The binder covered a mixed surface on a helix-turn-helix DNA-binding domain protein: a helical face bearing tyrosine, leucine and aspartate side chains, and adjoining strands and a loop that supplied further aromatic and charged groups. The binder itself was a helical miniprotein of 72 residues. All structures and outcomes described here were computed, and no affinity was measured.

Target sequence: MKVLITRGVHRVLTAIHDAPAPPTGLEICRTTGKGSGTVYPILDRLGRAGWIGTRPHPTRDGAWVYHLTYLGQLRAGLEPAARRE

Starting binder sequence: MSEEEIFEALDRIFGKFFKGRLTGELTVEKAEEALRIVKELEEELKKLGKVEAYKKTIEFLRSEMRKFLKKQ

A model of the two together, with the target as the first chain:
């Protein structure tokens, strides 16, 4: 699946990449200034393309966080720093 | 239900159910469970007077799970 990197897509990717720890959806919304109705379809597109993954929150049972995959970092032109955390 | 709890529910749906569409792990049973969770969340949002604020997000989630089910 091809992902067109619109301004909105780029802002979501940057929010995930620059976060000090893999963020929640709320944190992405707050960082981007975009509502959940815009952010979650972008997250779905990115997930379907393999650019992001999800994993359980490290300390909150039932919570989940987002991270860039290596492919997502390469396709977005972002530095592969997130995999060291 | 706080804003943080609402978003935790949204992220849980993505983490447990949407990921499974790509790995082949999502079953009809799990997709139907995801729809029940979305419905329960919508009902809680109505009680809080917040349904309009999350309407687009709820419709997106419902639509994606229904599309999966139609292909089964």
């Amino acid at each position: 699946m091809k992902v067109l990197i619109t301004r909105g897509v780029h802002r979501v990717l940057t929010a995930i990449h620059d976060a000090p720890a893999p963020p929640t959806g709320l944190e992405i919304c707050r960082t981007t200034g975009k509502g959940s109705g815009t952010v979650y379809p972008i997250l779905d597109r990115l997930g379907r393309a393999g650019w992001i993954g999800t994993r359980p929150h490290p300390t909150r049972d039932g919570a989940w966080v987002y991270h860039l995959t290596y492919l997502g970092q390469l396709r977005a032109g972002l530095e592969p720093a997130a995999r060291r955390e | 239900m706080s804003e943080e709890e609402i978003f935790e529910a949204l992220d849980r749906i993505f983490g447990k159910f949407f990921k499974g569409r790509l790995t082949g792990e999502l079953t009809v049973e799990k997709a139907e469970e995801a729809l029940r969770i979305v419905k329960e969340l919508e009902e809680e949002l109505k009680k809080l007077g917040k349904v309009e604020a999350y309407k687009k997000t709820i419709e997106f989630l419902r639509s994606e799970m229904r599309k999966f089910l139609k292909k089964q």

In the starting model, the binder's first helix ran across the site, with its Phe7, Asp11 and Phe14 gathered around the target's Tyr40. The third helix met the same tyrosine through binder Thr57 and Phe60. Each mutant was made from, and compared with, the best design so far, called the working design.

The first mutant, S2T with F7P, underperformed badly in silico and yielded no reliable model of the complex. Binder Ser2 had made no lasting contact, whereas Phe7 had rested against the target's Gly25, Leu26, Cys29, Ser36 and Tyr40. Proline lacks a backbone amide hydrogen and may have disrupted the first helix, although the two substitutions were not tested apart.

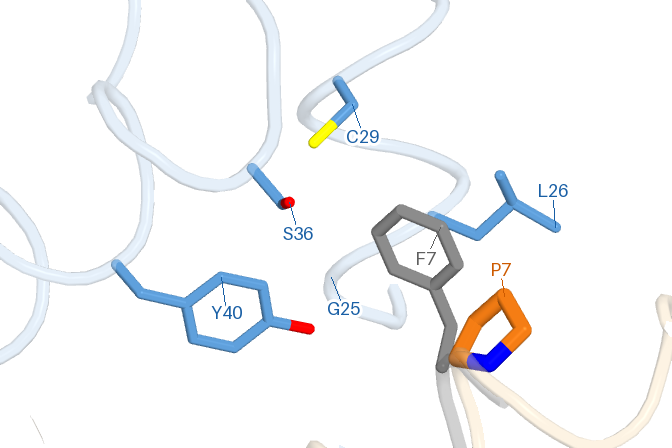
F7P laid onto the earlier pose near target Leu26, Cys29 and Tyr40, with the old side chain gray, the new one orange and target residues blue. Throughout, dashed lines are the polar contacts of just the one model drawn; a bond that most other predictions lack is treated as absent in the text.

With E8D and F14I, predicted affinity fell sharply, and the binder could not be placed with confidence. Its Glu8 had formed a salt bridge with target Arg60, and its Phe14 had packed against target Tyr40, Leu43, Asp44 and Tyr66. A short, branched isoleucine probably could not stand in for that flat ring, and aspartate also shortened the reach of the acid.

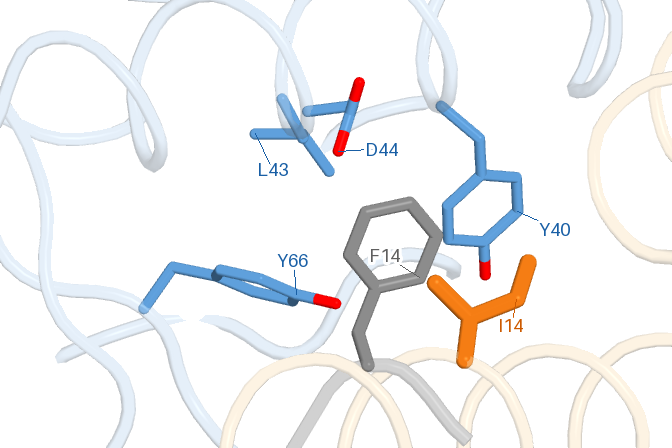
F14I beside target Tyr40, Leu43, Asp44 and Tyr66.

K19H with E64T left predicted affinity about where it was. Binder residue 19 only grazed target Thr54, whether lysine or histidine. Threonine removed the like-charge approach of binder Glu64 to target Asp44 but made no steady contact of its own. The starting sequence remained the working design.

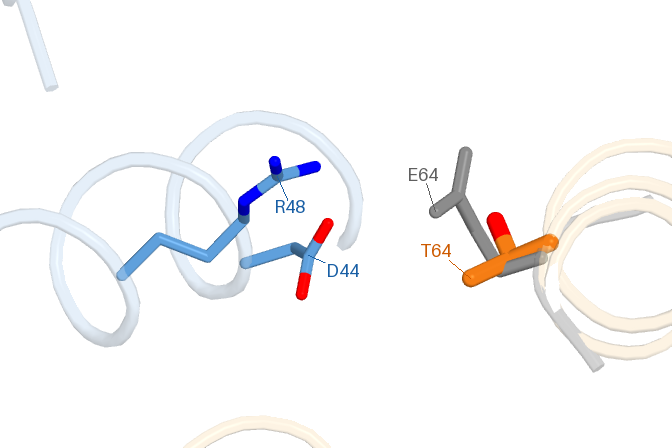
E64T near target Asp44 and Arg48.

E3F and F60W together were predicted to destabilize the complex greatly. Binder Glu3 had packed on target Leu26 and paired with target Arg30, which phenylalanine merely brushed. Binder Trp60 kept the old partners, target Tyr40, Pro41 and Asp44, but binder Thr57 lost its packing on that tyrosine. The missing salt bridge, crowding by the larger ring, or both could have been responsible.

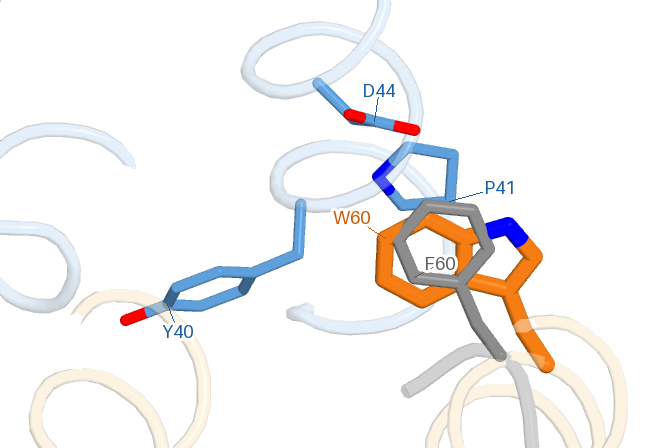
F60W against target Tyr40, Pro41 and Asp44.

The mutant carrying F14L and R21A was far less likely to bind, by the model, which found no dependable pose. It gave up both the binder's ring beside target Tyr40 and the salt bridge from binder Arg21 to target Asp44. Leucine, like isoleucine, may have been hydrophobic enough but the wrong shape.

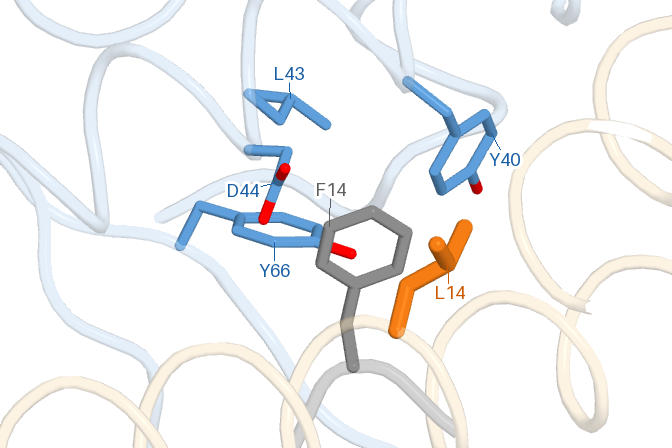
F14L laid onto the earlier pose, with target Tyr40, Leu43, Asp44 and Tyr66.

Predicted affinity rose with F14Y and K16S, and this mutant became the working design. Binder Tyr14 kept packing on target Tyr40 and Leu43 while adding hydrogen bonds to Asp44 and the backbone at Tyr40 and Asp44. Binder Ser16 scarcely reached target Trp64, on which lysine had packed. Elsewhere, binder Asp11 gained a hydrogen bond to the target's Leu26 backbone, and binder Glu3 and Glu4 lost their contacts. The new polar bonds plausibly helped, but neither substitution was isolated.

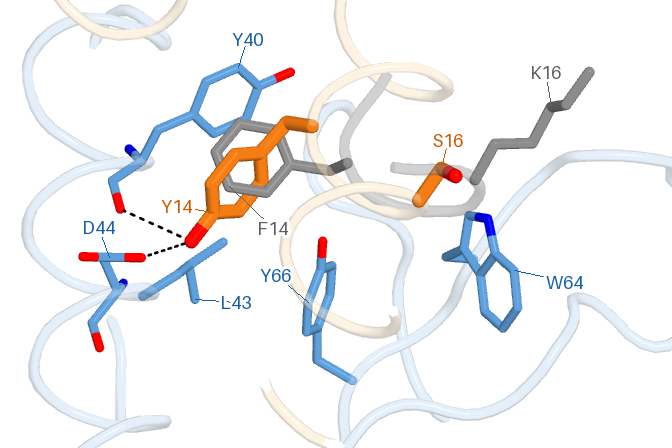
F14Y and K16S near target Tyr40, Asp44 and Trp64, with the old binder laid onto the new pose.

F7A with K19H outperformed that design in silico, and both substitutions were carried forward. Binder Phe7 had been touching target Leu26, Cys29 and Ser36, and alanine retained only Leu26. Binder His19 hydrogen-bonded to target Thr54, where lysine had simply packed, and stayed against target Trp64. Binder Glu8 also settled on target Leu26, and binder Phe18 on target Leu43. Since K19H had appeared earlier without benefit, it may have needed these new surroundings, or the smaller residue 7 may have let the helix sit better.

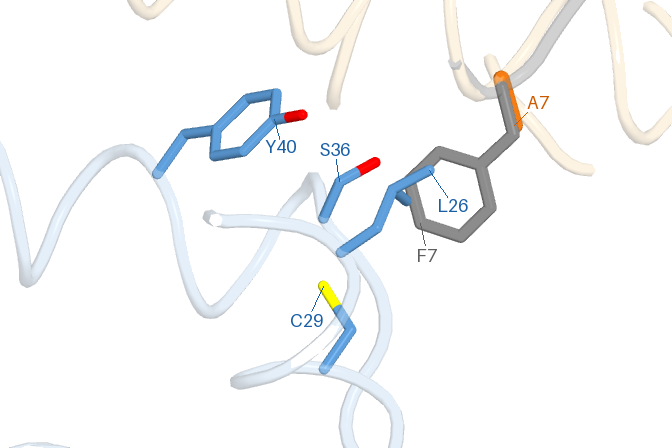
F7A beside target Leu26, Cys29, Ser36 and Tyr40.

The combination of F18L and F60R lowered predicted affinity. Binder Phe18 had spanned target Leu43, Gly47, Ile52, Thr54 and Tyr66, but leucine lost Gly47, Ile52 and Thr54 while picking up Asp44. Binder Arg60 formed a salt bridge with target Asp44 and gave up packing on target Tyr40. The new ion pair apparently did not repay the loss of the aromatic rings.

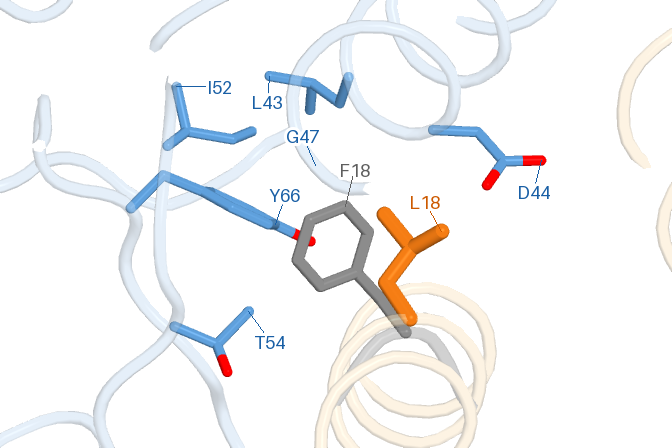
F18L among target Leu43, Gly47, Ile52, Thr54 and Tyr66.

E8F with D11F was predicted to be strongly destabilizing. Both rings found added packing, binder Phe8 on target Arg60 and Ala63, and binder Phe11 on target Cys29, Ser36 and Tyr40. However, the aspartate's hydrogen bonds to target Tyr40 and the Leu26 backbone gave way to a main-chain bond to Tyr40, and binder Ala7 lost target Leu26. A small polar anchor seemed to suit this spot better than bulk.

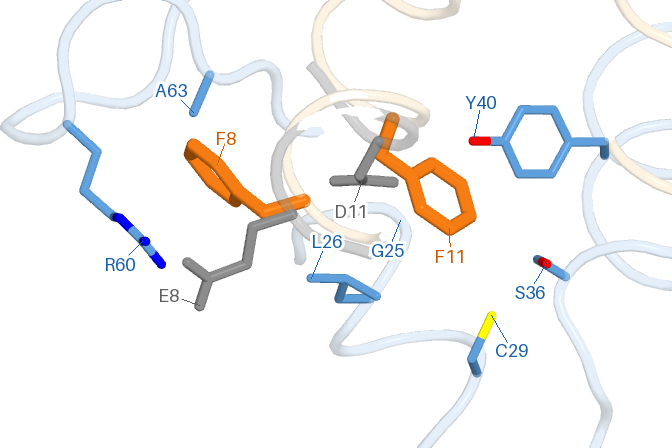
D11F and E8F near target Leu26, Tyr40, Arg60 and Ala63.

R21F with L61M performed about as well in silico as the working design, which was kept. Binder Arg21 had been attracted to target Asp44 yet lay close to the like-charged target Arg48. Phenylalanine removed both interactions and packed on Arg48, perhaps an even exchange. Binder Met61 reached target Tyr40, which leucine had hardly touched.

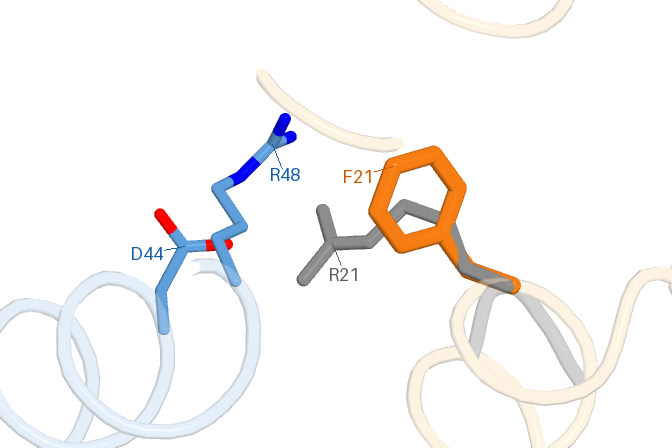
R21F beside target Asp44 and Arg48.

A steep fall in predicted affinity followed F18Y with T57E. Binder Tyr18 kept most of the old ring's partners but lost target Leu43. Binder Glu57 still hydrogen-bonded to target Ser36, though no longer to the Gly37 backbone. These modest changes did not fully explain so large a fall, which might have reflected the cost of placing a hydroxyl and a charge in closely packed positions.

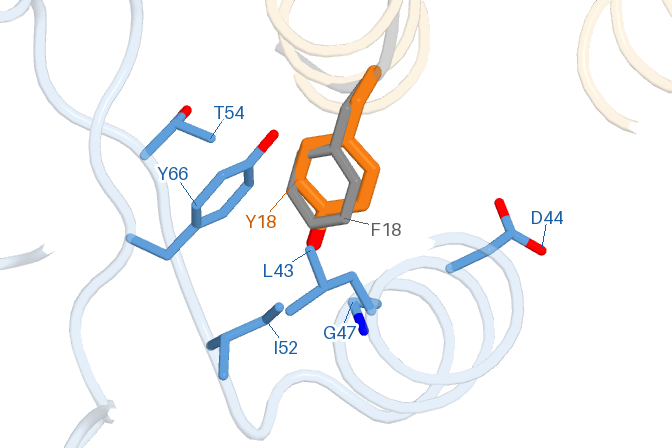
F18Y among target Leu43, Gly47, Ile52, Thr54 and Tyr66.

The mutant with R21K and K56E was about as likely to bind, by the model, and was not adopted. Binder Lys21 preserved the salt bridge to target Asp44 without the close approach to Arg48, but binder Glu64 lost its own bridge to that arginine. Binder Glu56 only skimmed target Gly37, where lysine had packed.

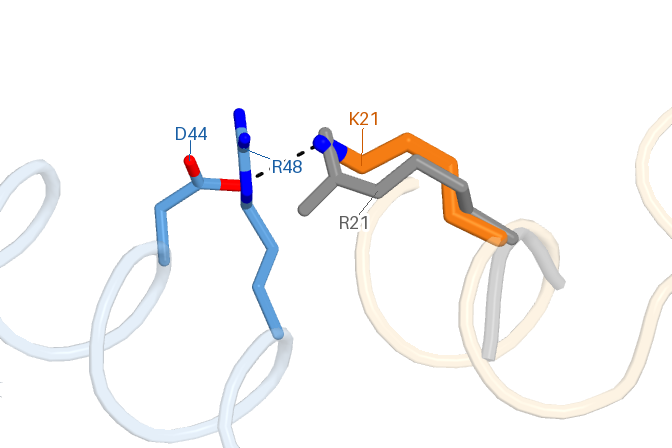
R21K near target Asp44 and Arg48.

Pairing I13V with R21K likewise made no appreciable difference to predicted affinity. Binder residue 13 had no steady target contact in either form, so this mutant came close to testing the lysine alone. The bridge to target Asp44 again survived while binder Glu64 lost target Arg48, suggesting that either basic residue could serve.

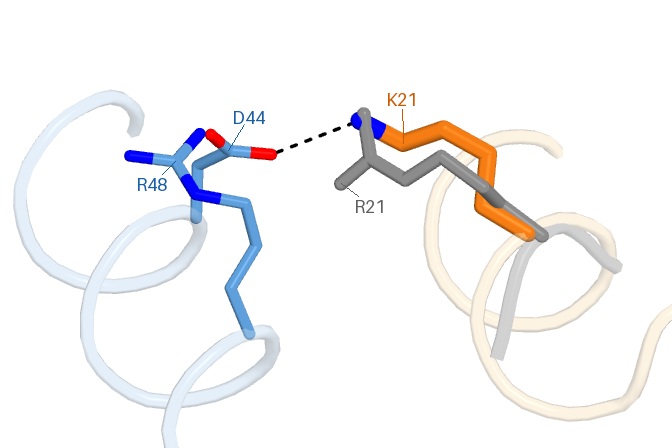
R21K, from the mutant with I13V, beside target Asp44 and Arg48.

E8D and R12Y neither stabilized nor destabilized the predicted complex noticeably. Binder Asp8 traded packing on target Leu26 for a salt bridge with target Arg60. Binder Tyr12 reproduced the arginine's hydrogen bond to the target's Asp61 backbone and its packing on Gly62 and Ala63. The tolerance of E8D here cast more suspicion on F14I in the earlier pairing, although the background had changed.

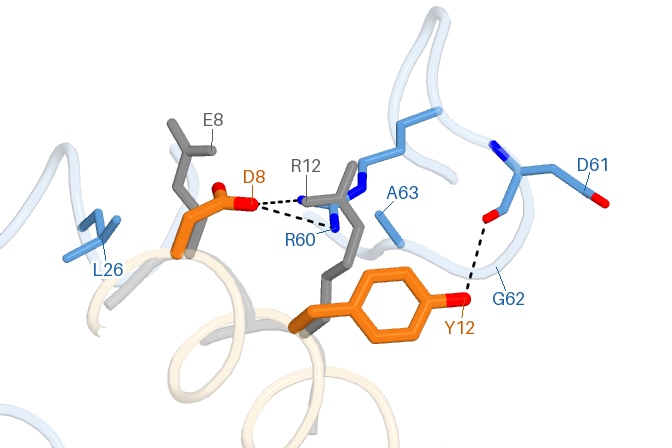
R12Y and E8D near target Leu26, Arg60, Asp61, Gly62 and Ala63.

Predicted affinity held level with Y14F and K56R. Binder Phe14 lacked the tyrosine's hydrogen bonds to the target backbone but packed on target Tyr40, Leu43 and Tyr66. Binder Arg56 added hydrogen bonds to target Thr38 and the Gly37 backbone. Either those bonds compensated, or the ring at position 14 mattered more than its hydroxyl. The working design kept its tyrosine.

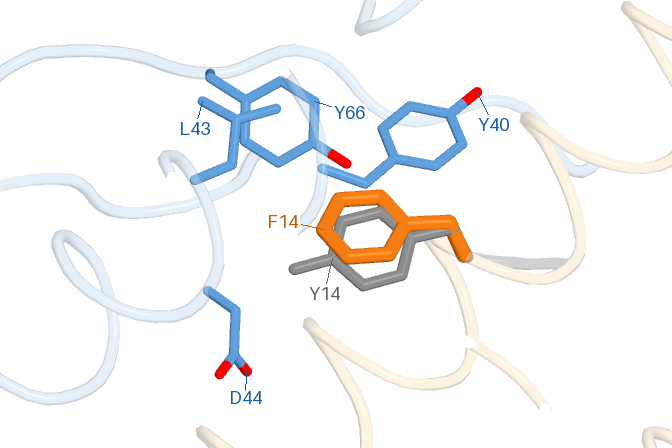
Y14F against target Tyr40, Leu43, Asp44 and Tyr66.

D11W with H19V underperformed by a wide margin in silico. Binder Trp11 spread onto target Cys29, Ser36, Val39, Leu43 and Tyr66, but lost the aspartate's bond to the Leu26 backbone and bonded to Tyr40 through its main chain. Binder Phe18 lost target Leu43 and Tyr66, and binder Val19 could only pack on target Thr54. As with D11F, a large ring probably displaced its neighbours, though the lost histidine bond may also have counted.

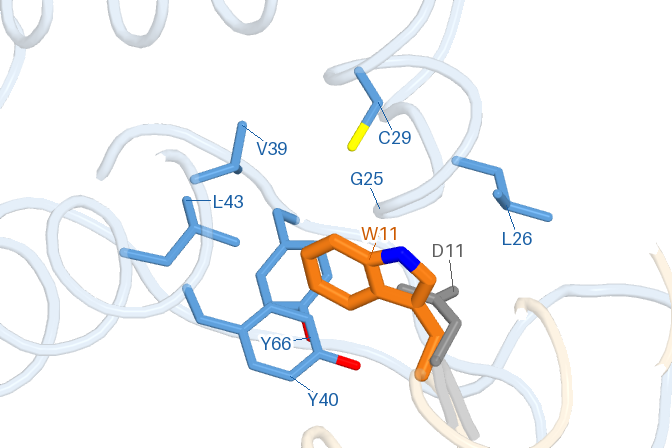
D11W among target Leu26, Cys29, Val39, Tyr40, Leu43 and Tyr66.

The model rated E8Q with L61M about as likely to bind as the working design. Binder Gln8 packed on target Leu26 just as glutamate had, implying that the charge was dispensable there. Binder Met61 again reached target Tyr40, and again binder Tyr14 lost its bond to that residue's backbone and its packing on target Leu43, possibly cancelling any gain.

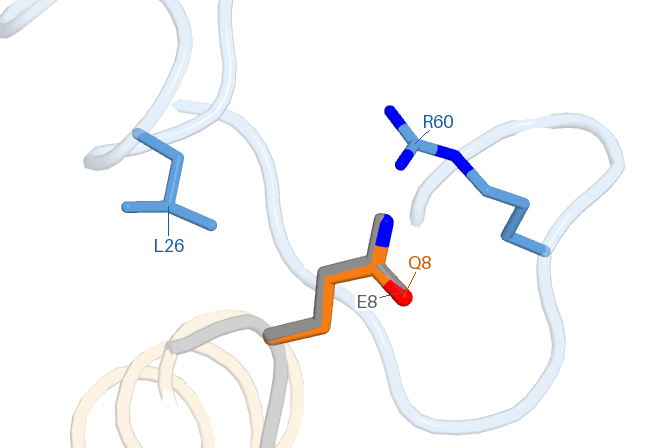
E8Q near target Leu26 and Arg60.

G15W and S16M made binding far less likely in the model, leaving no trustworthy pose. Binder Gly15 had lain just within reach of target Trp64 and Tyr66, and binder Ser16 had grazed Trp64. Because a long lysine had once fitted at position 16, the likelier problem was a tryptophan with no room at position 15.

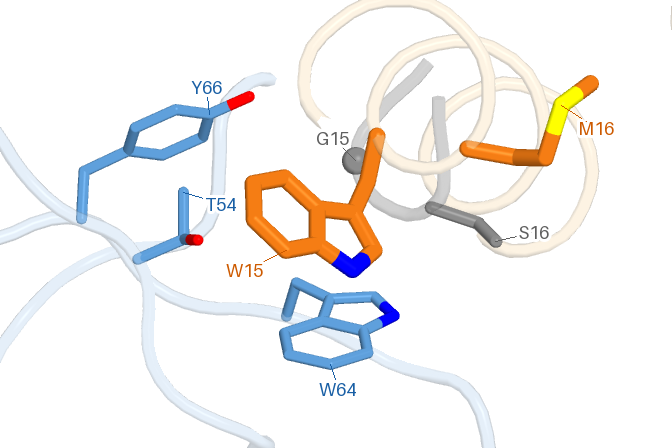
G15W and S16M near target Thr54, Trp64 and Tyr66.

With R12Q and Y14R, predicted affinity fell. Binder Gln12 still packed on target Gly62 and Ala63 but lost the bond to the Asp61 backbone. Binder Arg14 packed on target Tyr40 and Leu43 and hydrogen-bonded to Tyr66 instead of the helix backbone. A flexible, charged chain may have been only a partial replacement for the ring, but the two losses could not be separated.

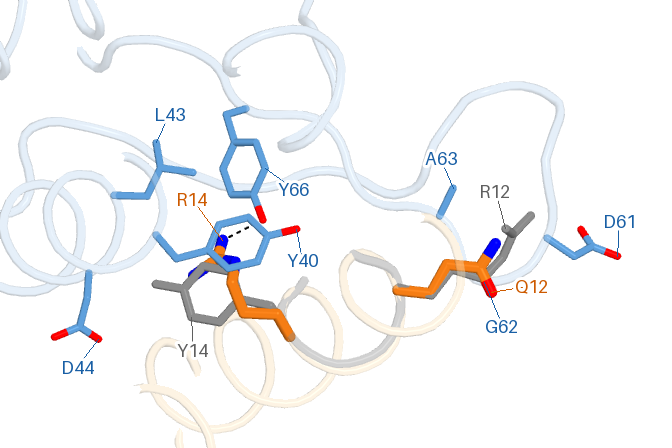
R12Q and Y14R near target Tyr40, Leu43, Asp61, Gly62 and Tyr66.

The best design overall therefore carried F7A, F14Y, K16S and K19H. It far outperformed the starting sequence in silico, and its interface was predicted with confidence.

Final binder sequence: MSEEEIAEALDRIYGSFFHGRLTGELTVEKAEEALRIVKELEEELKKLGKVEAYKKTIEFLRSEMRKFLKKQ

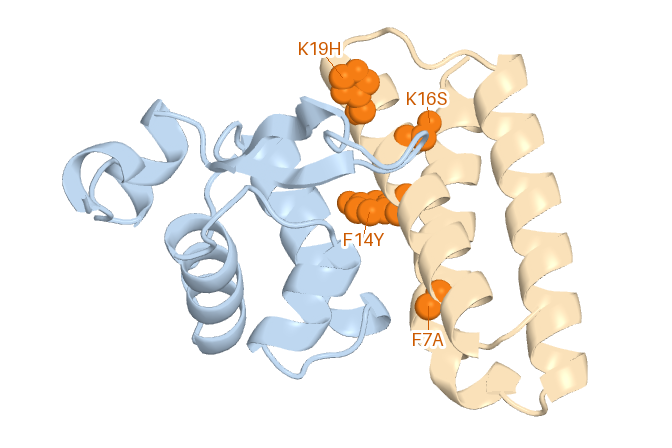
The final complex, with the target pale blue, the binder pale orange and the side chains that differ from the start as orange spheres.

For this target, the predictions favored a binder whose first helix carried most of the interface: aspartate at position 11, bonded to target Tyr40 and the Leu26 backbone; tyrosine or phenylalanine at 14, against target Tyr40 and Leu43; and phenylalanine at 18, reaching from target Leu43 to the strands. Around these, they favored alanine at binder position 7, a side chain at 12 able to bond to the target's Asp61 backbone, and histidine at 19 beside target Thr54. Binder Thr57 and Phe60 were best retained against target Tyr40, while binder positions 8, 21, 56 and 61 allowed some variety.

Because substitutions came in pairs, the features to avoid were inferences: proline within the first helix, aliphatic residues at binder position 14, large rings at 11 or 15, and changes to the packed side chains at 18, 57 and 60. Added hydrophobic contact was repeatedly accompanied by lower predicted affinity when it came at the expense of well-placed polar bonds.